The target is sorting nexin-3 from Fungi incertae sedis.

Target sequence: MNPPTRKEMPRPSRAFDTTTRLRPNDQSLDDQYGEPENYLEISVGMPVICQDKNGQYAEYEIECFTNIPLFKLEHSLVKRRYSDFVWLRKQLTKESERVTLPPLPPKVFFYQSLAKDVLKLRQEKLQIFLQIIAGHPLLQTGSKVLIPFIQDPNFNQDAYEM

Starting minibinder sequence: SVSVEAFEELLRLMKEDPEKFDKLLEEILKRVVEEELGEEVDEEMKEKIVEEAFRQIRNNGKNTLKDELNDPEELKKQFKEFVKHVLRQLQ

Folding the sequences together gives this model.
Amino acid sequence: MNPPTRKEMPRPSRAFDTTTRLRPNDQSLDDQYGEPENYLEISVGMPVICQDKNGQYAEYEIECFTNIPLFKLEHSLVKRRYSDFVWLRKQLTKESERVTLPPLPPKVFFYQSLAKDVLKLRQEKLQIFLQIIAGHPLLQTGSKVLIPFIQDPNFNQDAYEM
Amino acid sequence: SVSVEAFEELLRLMKEDPEKFDKLLEEILKRVVEEELGEEVDEEMKEKIVEEAFRQIRNNGKNTLKDELNDPEELKKQFKEFVKHVLRQLQ
Repeated sequence: MNPPTRKEMPRPSRAFDTTTRLRPNDQSLDDQYGEPENYLEISVGMPVICQDKNGQYAEYEIECFTNIPLFKLEHSLVKRRYSDFVWLRKQLTKESERVTLPPLPPKVFFYQSLAKDVLKLRQEKLQIFLQIIAGHPLLQTGSKVLIPFIQDPNFNQDAYEM
Repeated sequence: SVSVEAFEELLRLMKEDPEKFDKLLEEILKRVVEEELGEEVDEEMKEKIVEEAFRQIRNNGKNTLKDELNDPEELKKQFKEFVKHVLRQLQ
């Protein structure tokens, strides 16, 4: 078997990360002198509409696939609300004045926030936002909140000091 | 007129004291309906708008308020539009 299976294309993410594949490449024959390239693949799904005693809300699922050692999990799934992303952007701004952060989708009138067009725009914009910041090397190493926000199902905003 | 400070207190009470939140919410809604719609609708309609707006927020709206609003000036702006929205639902 002589497959010329060299992993390339380190950029499957739309963020700054140089990874090329949606999943790890386990081929090897022409790859004897190199190590697998790093990858980071982030997606934000269409939200699930949930309900509690205070009414309906939308939860967006963040899925992460990565081989980068700074991330604790190679695959993770967590659920976050739009307001959690607003909190995240605010914390990242406080942690670093040197990194330009992309915009979030806008706030809307509260009684319109679960309309289908709002949810779709938010899913698309939140995905782009997270892909950009998760792939940013200075944020990966410098932020105390970014990686737990992406991967920890028990992430607690109140436990962060600030 | 309803002050930005009243909306600031409303946001605080949403997290801290549901009974005081409900009382202040109803008071704020009465004032907003009077200011925005007082010349447009009669007293019976004003009462219907307040009752329905209060019901929508108390029963179904607290999560969306929390998600969209942490700014009392924006909350004031949105309440003005919300009572007009409720009027349209009732007509």

All structures here are modelled, and each effect on binding is a computed judgement of the predicted interface, not a measurement.

Trial 1 makes Q78G in helix 4 of the starting design, which serves as the reference until a variant outranks it. Predicted affinity decreases. Binder Q78 hydrogen-bonds to the backbone of target V108 and F110 and rests against F109 and F110, all in one target loop. Glycine has no side chain to do this and only grazes F109. It also tends to destabilize helices, which may add to the cost. The mutation is dropped.

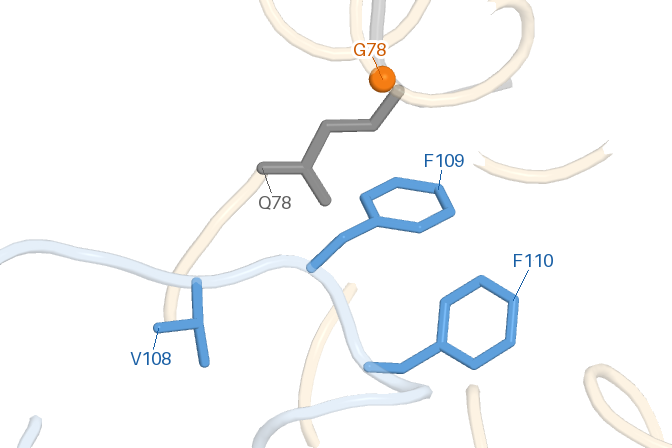
Q78G beside target V108, F109 and F110, with the old side chain in gray, the new residue in orange and target residues in blue. These views use one predicted model apiece and draw its polar contacts as dashes; some don't hold up in repeat predictions, and the text doesn't count them.

Trial 2 combines mutations in helices 3 and 4, N60H/F82Y, and predicted binding is about the same. Histidine at binder position 60 skims target N54, G55 and Q56, just as asparagine does. Tyrosine at position 82 preserves the aromatic ring that lies against target F110 and Y111, and its added hydroxyl finds no new partner on the target. The reference stays as it is.

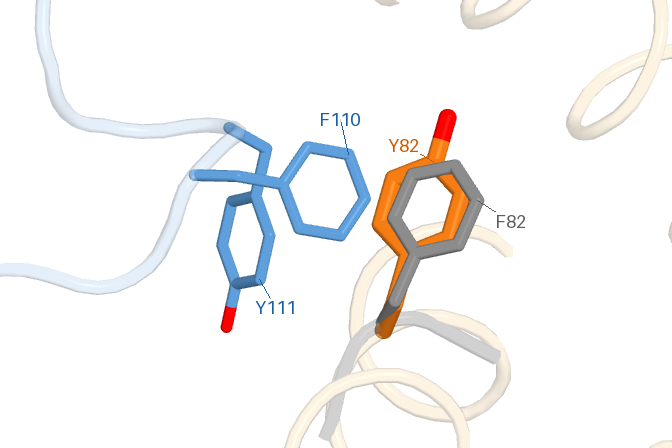
F82Y with target F110 and Y111.

In trial 3, the helix 3 mutation D67I is predicted to weaken binding. Binder D67 forms a salt bridge with target R81 and a hydrogen bond with target S83. Isoleucine can make neither and hardly reaches those residues, while neighboring binder E68 loses its hydrogen bond to the backbone of target V108. A hydrocarbon side chain appears poorly matched to this polar patch, and D67 is retained.

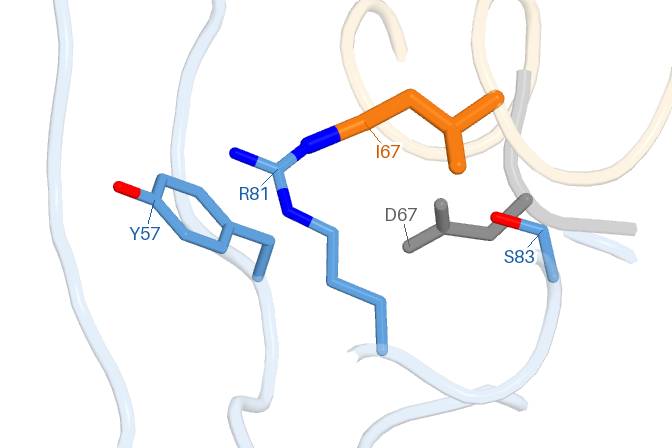
D67I with target Y57, R81 and S83.

Trial 4 introduces N59E/F79M, which is superior to the reference by the score. Binder position 59, in helix 3, remains at the fringe of the interface: asparagine brushes target K53, N54 and G55, and glutamate brushes Q51 and G55. In helix 4, F79 lies against target F110, whereas the more flexible methionine has no lasting contact with the target. These contacts do not explain the gain, and neither mutation can be credited alone. Both are carried into the new reference.

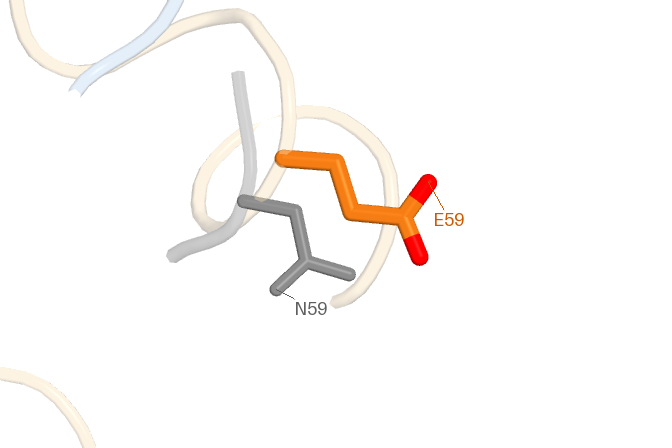
N59E, with no target residue near enough to be drawn.

Trial 5 places N70D in the binder loop between helices 3 and 4, leaving predicted affinity essentially unchanged. In this reference, N70 makes only glancing contact with target K107. Aspartate turns that into a salt bridge, but binder D67 stops packing against target S83. The two changes may offset each other, or the ion pair may barely repay the cost of taking its charges out of water. The mutation is not adopted.

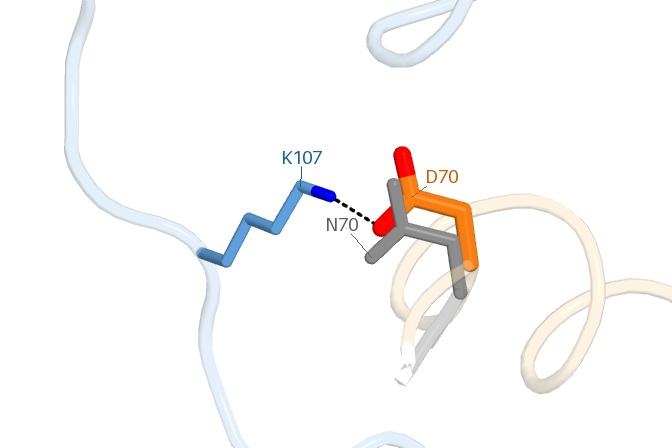
N70D with target K107.

With N60K, the variant in trial 6 is predicted to bind worse. Binder N60 lightly touches target Q51, N54, G55 and Q56, and lysine stays in faint contact with only G55 and Q56. Such marginal contacts say little about the cause. Histidine was tolerated here as part of the pair in trial 2, so lysine's length or full positive charge may be the difficulty. The reference keeps N60.

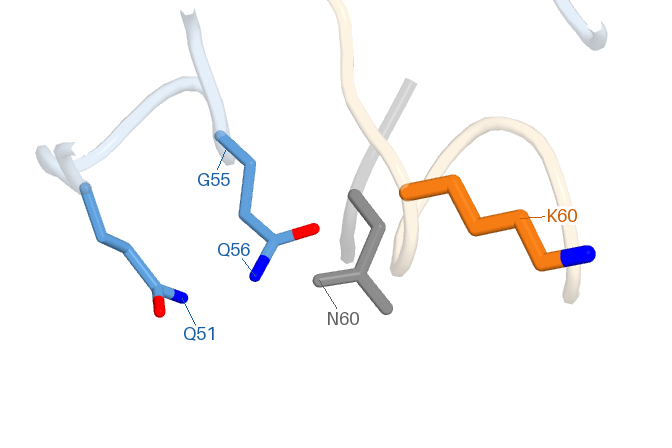
N60K with target Q51, G55 and Q56.

Trial 7 makes E68F in helix 3, and predicted affinity increases. Binder E68 has a salt bridge with target R122, a hydrogen bond to the backbone of V108, and packing contacts with F110 and S113. Phenylalanine gives these up to lie against target K107 and F109, and the binder shifts its pose. Binder Q56 and N60 now meet target F110, and binder I57 meets F109. In exchange, the backbone hydrogen bond between binder K62 and target N54 disappears, as do binder T64's bond to the F110 backbone and its contact with target L114.

A likely reading is that enclosing the target's loop phenylalanines is worth more than the lost polar bonds. E68F joins the reference, so contacts must now be read in the shifted pose.

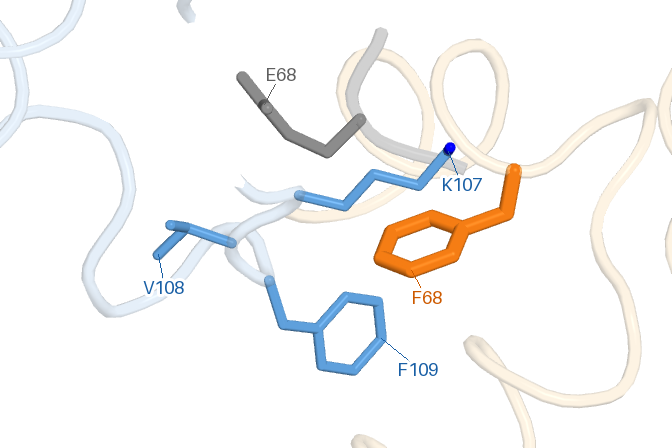
E68F with target K107, V108 and F109, with the old binder overlaid on the new pose.

The mutation in trial 8, N70M, is inferior by the score. In the shifted pose, binder N70 both touches target K90 and hydrogen-bonds to it. Methionine keeps the packing but loses the bond. Although binder D67 gains contacts with target S83, these apparently do not make up for removing a polar group beside a lysine. N70M is set aside.

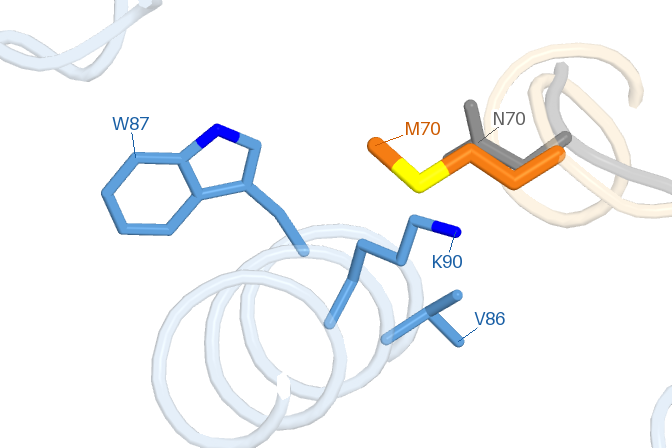
N70M with target V86, W87 and K90.

Trial 9 applies N70D to the reference containing F68, and it is predicted to strengthen binding. Binder position 70 leaves target K90, settles against V86 and forms a salt bridge with K107, while binder D71 loses its own salt bridge to that lysine. Binder D67 also gains a hydrogen bond to the backbone of target S83 and, through its own backbone, one to K107. This variant becomes the reference.

The same mutation made a salt bridge with K107 in trial 5 without benefit, so the charge pair alone is probably not the explanation. The accompanying contacts in the shifted pose may make the difference, which is a reason to retest a neutral mutation after its surroundings change.

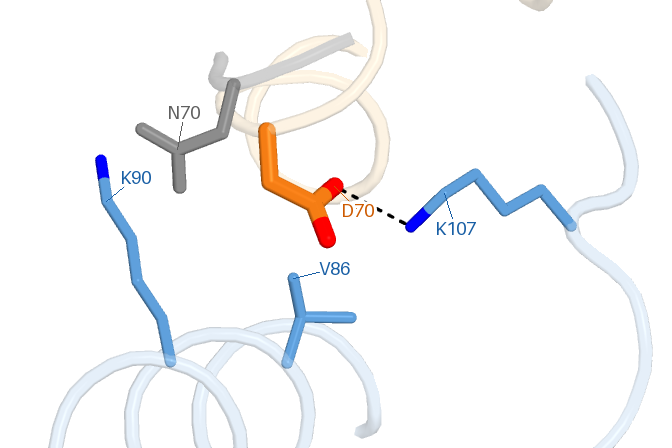
N70D with target V86, K90 and K107.

Trial 10 tests Q78G on this reference, and predicted affinity decreases. Binder Q78 now hydrogen-bonds to the backbone of target K107 and F109 and sits against V108 and F109. Glycine leaves just a trace of contact with F109, and binder I57 and T64 also lose their packing on that ring. Glutamine's partners have changed since trial 1, but its long polar side chain seems to hold the target loop in either pose. Q78 stays.

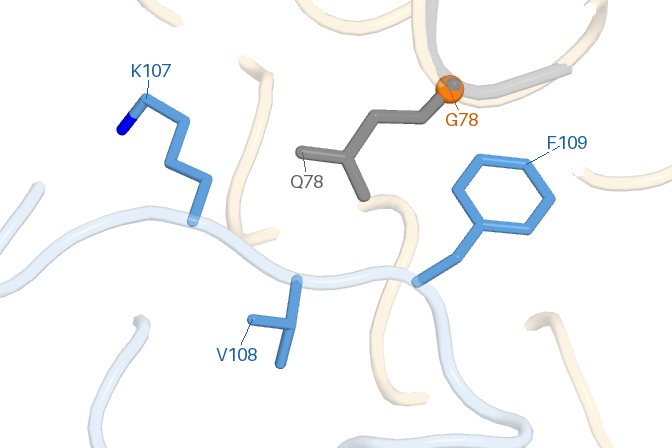
Q78G with target K107, V108 and F109.

In trial 11, F82R in helix 4 gives a variant predicted to bind far worse. Binder F82 nestles among target F109, F110 and Y111. Arginine still reaches the phenylalanines but loses Y111, and binder D67 loses its bond to the backbone of target S83. Together with the tolerated tyrosine in trial 2, this suggests that the aromatic cluster suits a neutral ring and accommodates a charge poorly. The reference is unchanged.

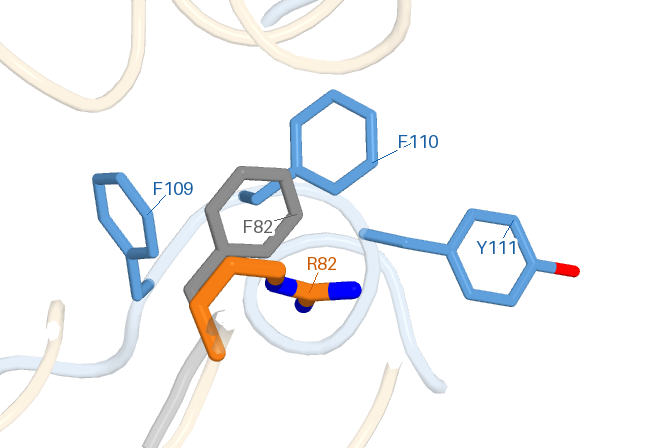
F82R with target F109, F110 and Y111.

Trial 12 pairs two helix 4 mutations, Q78G/L87Y, and the result is inferior by the score. Glycine again removes the hydrogen bonds to the backbone of target K107 and F109, and binder I57 again parts from F109. Neither leucine nor tyrosine at binder position 87 engages the target consistently. Since Q78G alone lowers predicted affinity on this same reference, it is the likely cause, and the effect of L87Y by itself is unknown. Neither is kept.

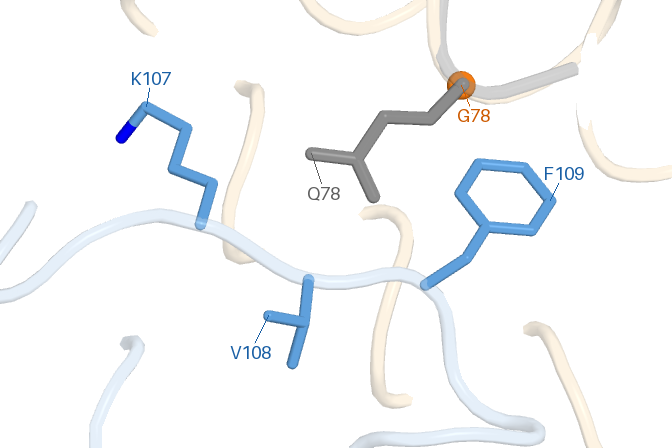
Q78G from the Q78G/L87Y variant, with target K107, V108 and F109.

Trial 13 makes N63F in helix 3, and predicted affinity decreases sharply. Binder N63 hydrogen-bonds to target D52 and the backbone of G55 while fitting against N54 and Y57. Phenylalanine touches all of these, as well as target R81, and the binder's backbone bond to R81 survives. The ring cannot replace the amide's hydrogen bonds, however, so broader packing seems a poor trade in this polar site. N63 remains in the reference.

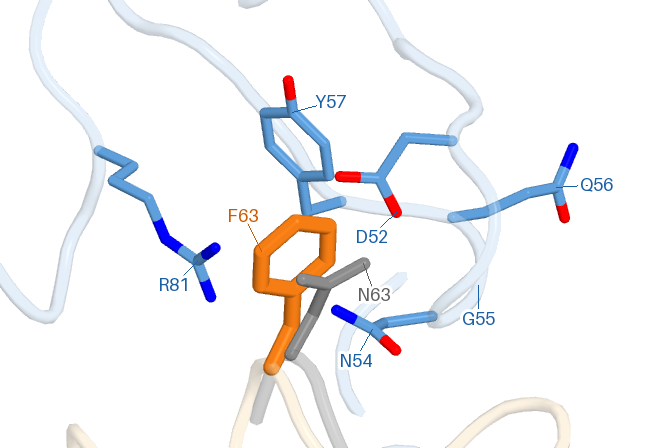
N63F with target D52, N54, G55, Q56, Y57 and R81.

N63H/D67Y, in trial 14, is predicted to weaken binding greatly. Histidine loses the hydrogen bonds of binder N63 and merely grazes target R81. In the reference, binder D67 forms a salt bridge with target R122, bonds to the backbone of S83 and touches target Y82. Tyrosine exchanges these for packing against S83 and V86, keeping the backbone bond to K107. Binder D70 also loses its hold on target V86 and K107, and binder D71 its packing on K107. With both polar sites disrupted together, the loss cannot be divided between the mutations. Both are discarded.

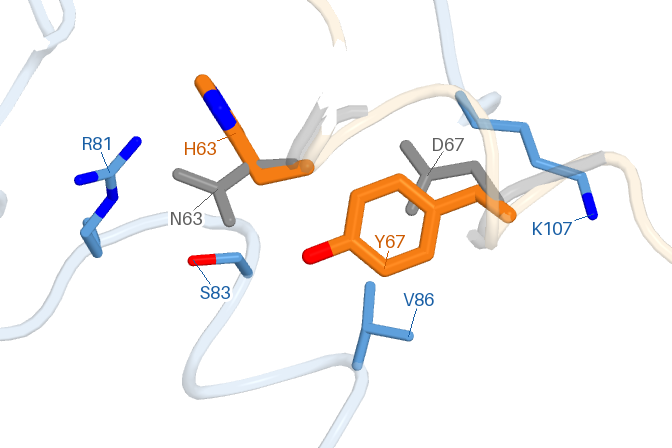
N63H/D67Y with target R81, S83, V86 and K107, with the old binder overlaid on the new pose.

Trial 15 introduces F68Q/F82Y, which is far inferior by the score. Glutamine at binder position 68 touches target F110 instead of K107 and F109. Tyrosine at binder position 82 keeps target F110 and Y111 but also loses F109. The contacts that binder Q56, I57 and N60 gained in trial 7 vanish, and binder T64 and L65 recover contacts they had in the starting design. This points toward the removal of F68, but F82Y was never tested alone and may contribute. The reference is retained.

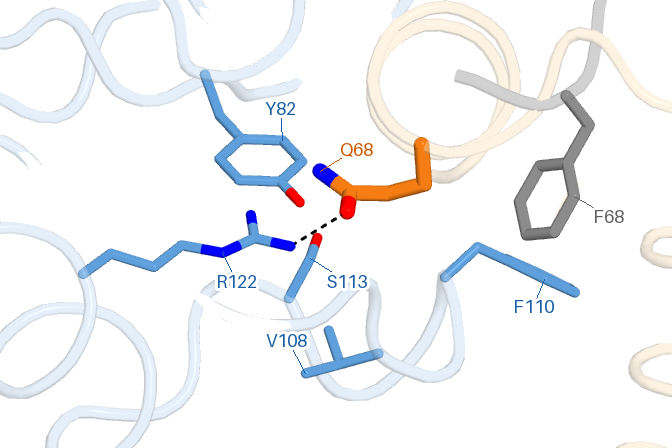
F68Q with target Y82, V108, F110, S113 and R122, with the old binder overlaid on the new pose.

The best design overall is the variant from trial 9. It carries N59E/E68F/N70D/F79M and is predicted to bind far better than the start, with a confidently modelled interface.

Final sequence: SVSVEAFEELLRLMKEDPEKFDKLLEEILKRVVEEELGEEVDEEMKEKIVEEAFRQIRENGKNTLKDFLDDPEELKKQMKEFVKHVLRQLQ

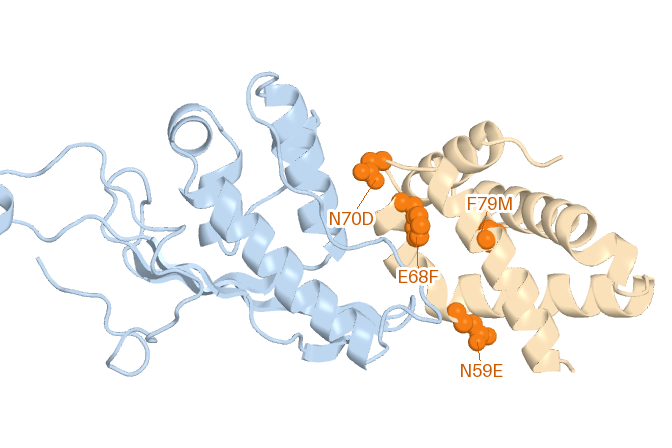
The whole final complex, with the target in pale blue, the binder in pale orange and the side chains that differ from the start as orange spheres.

The predictions favor a binder that wraps the target loop from K107 to Y111 in largely nonpolar side chains. They prefer phenylalanine at binder position 68, against target K107 and F109, and an aromatic ring at position 82, against F109, F110 and Y111. Binder I57, T64, L65, L75 and M79 complete the surface around F109, while glutamine at position 78 hydrogen-bonds to the loop's backbone. Binder E59 and M79 are supported only as a pair.

Beside that loop, the predictions favor short polar side chains: asparagine at binder position 63 for target D52 and G55, aspartate at 67 for target R122 and S83, and, with F68 in place, aspartate at 70 for target K107. They argue against glycine at 78, arginine at 82 and lysine at 60, and against trading the polar bonds at 63, 67 or 70 for bulkier or hydrophobic side chains.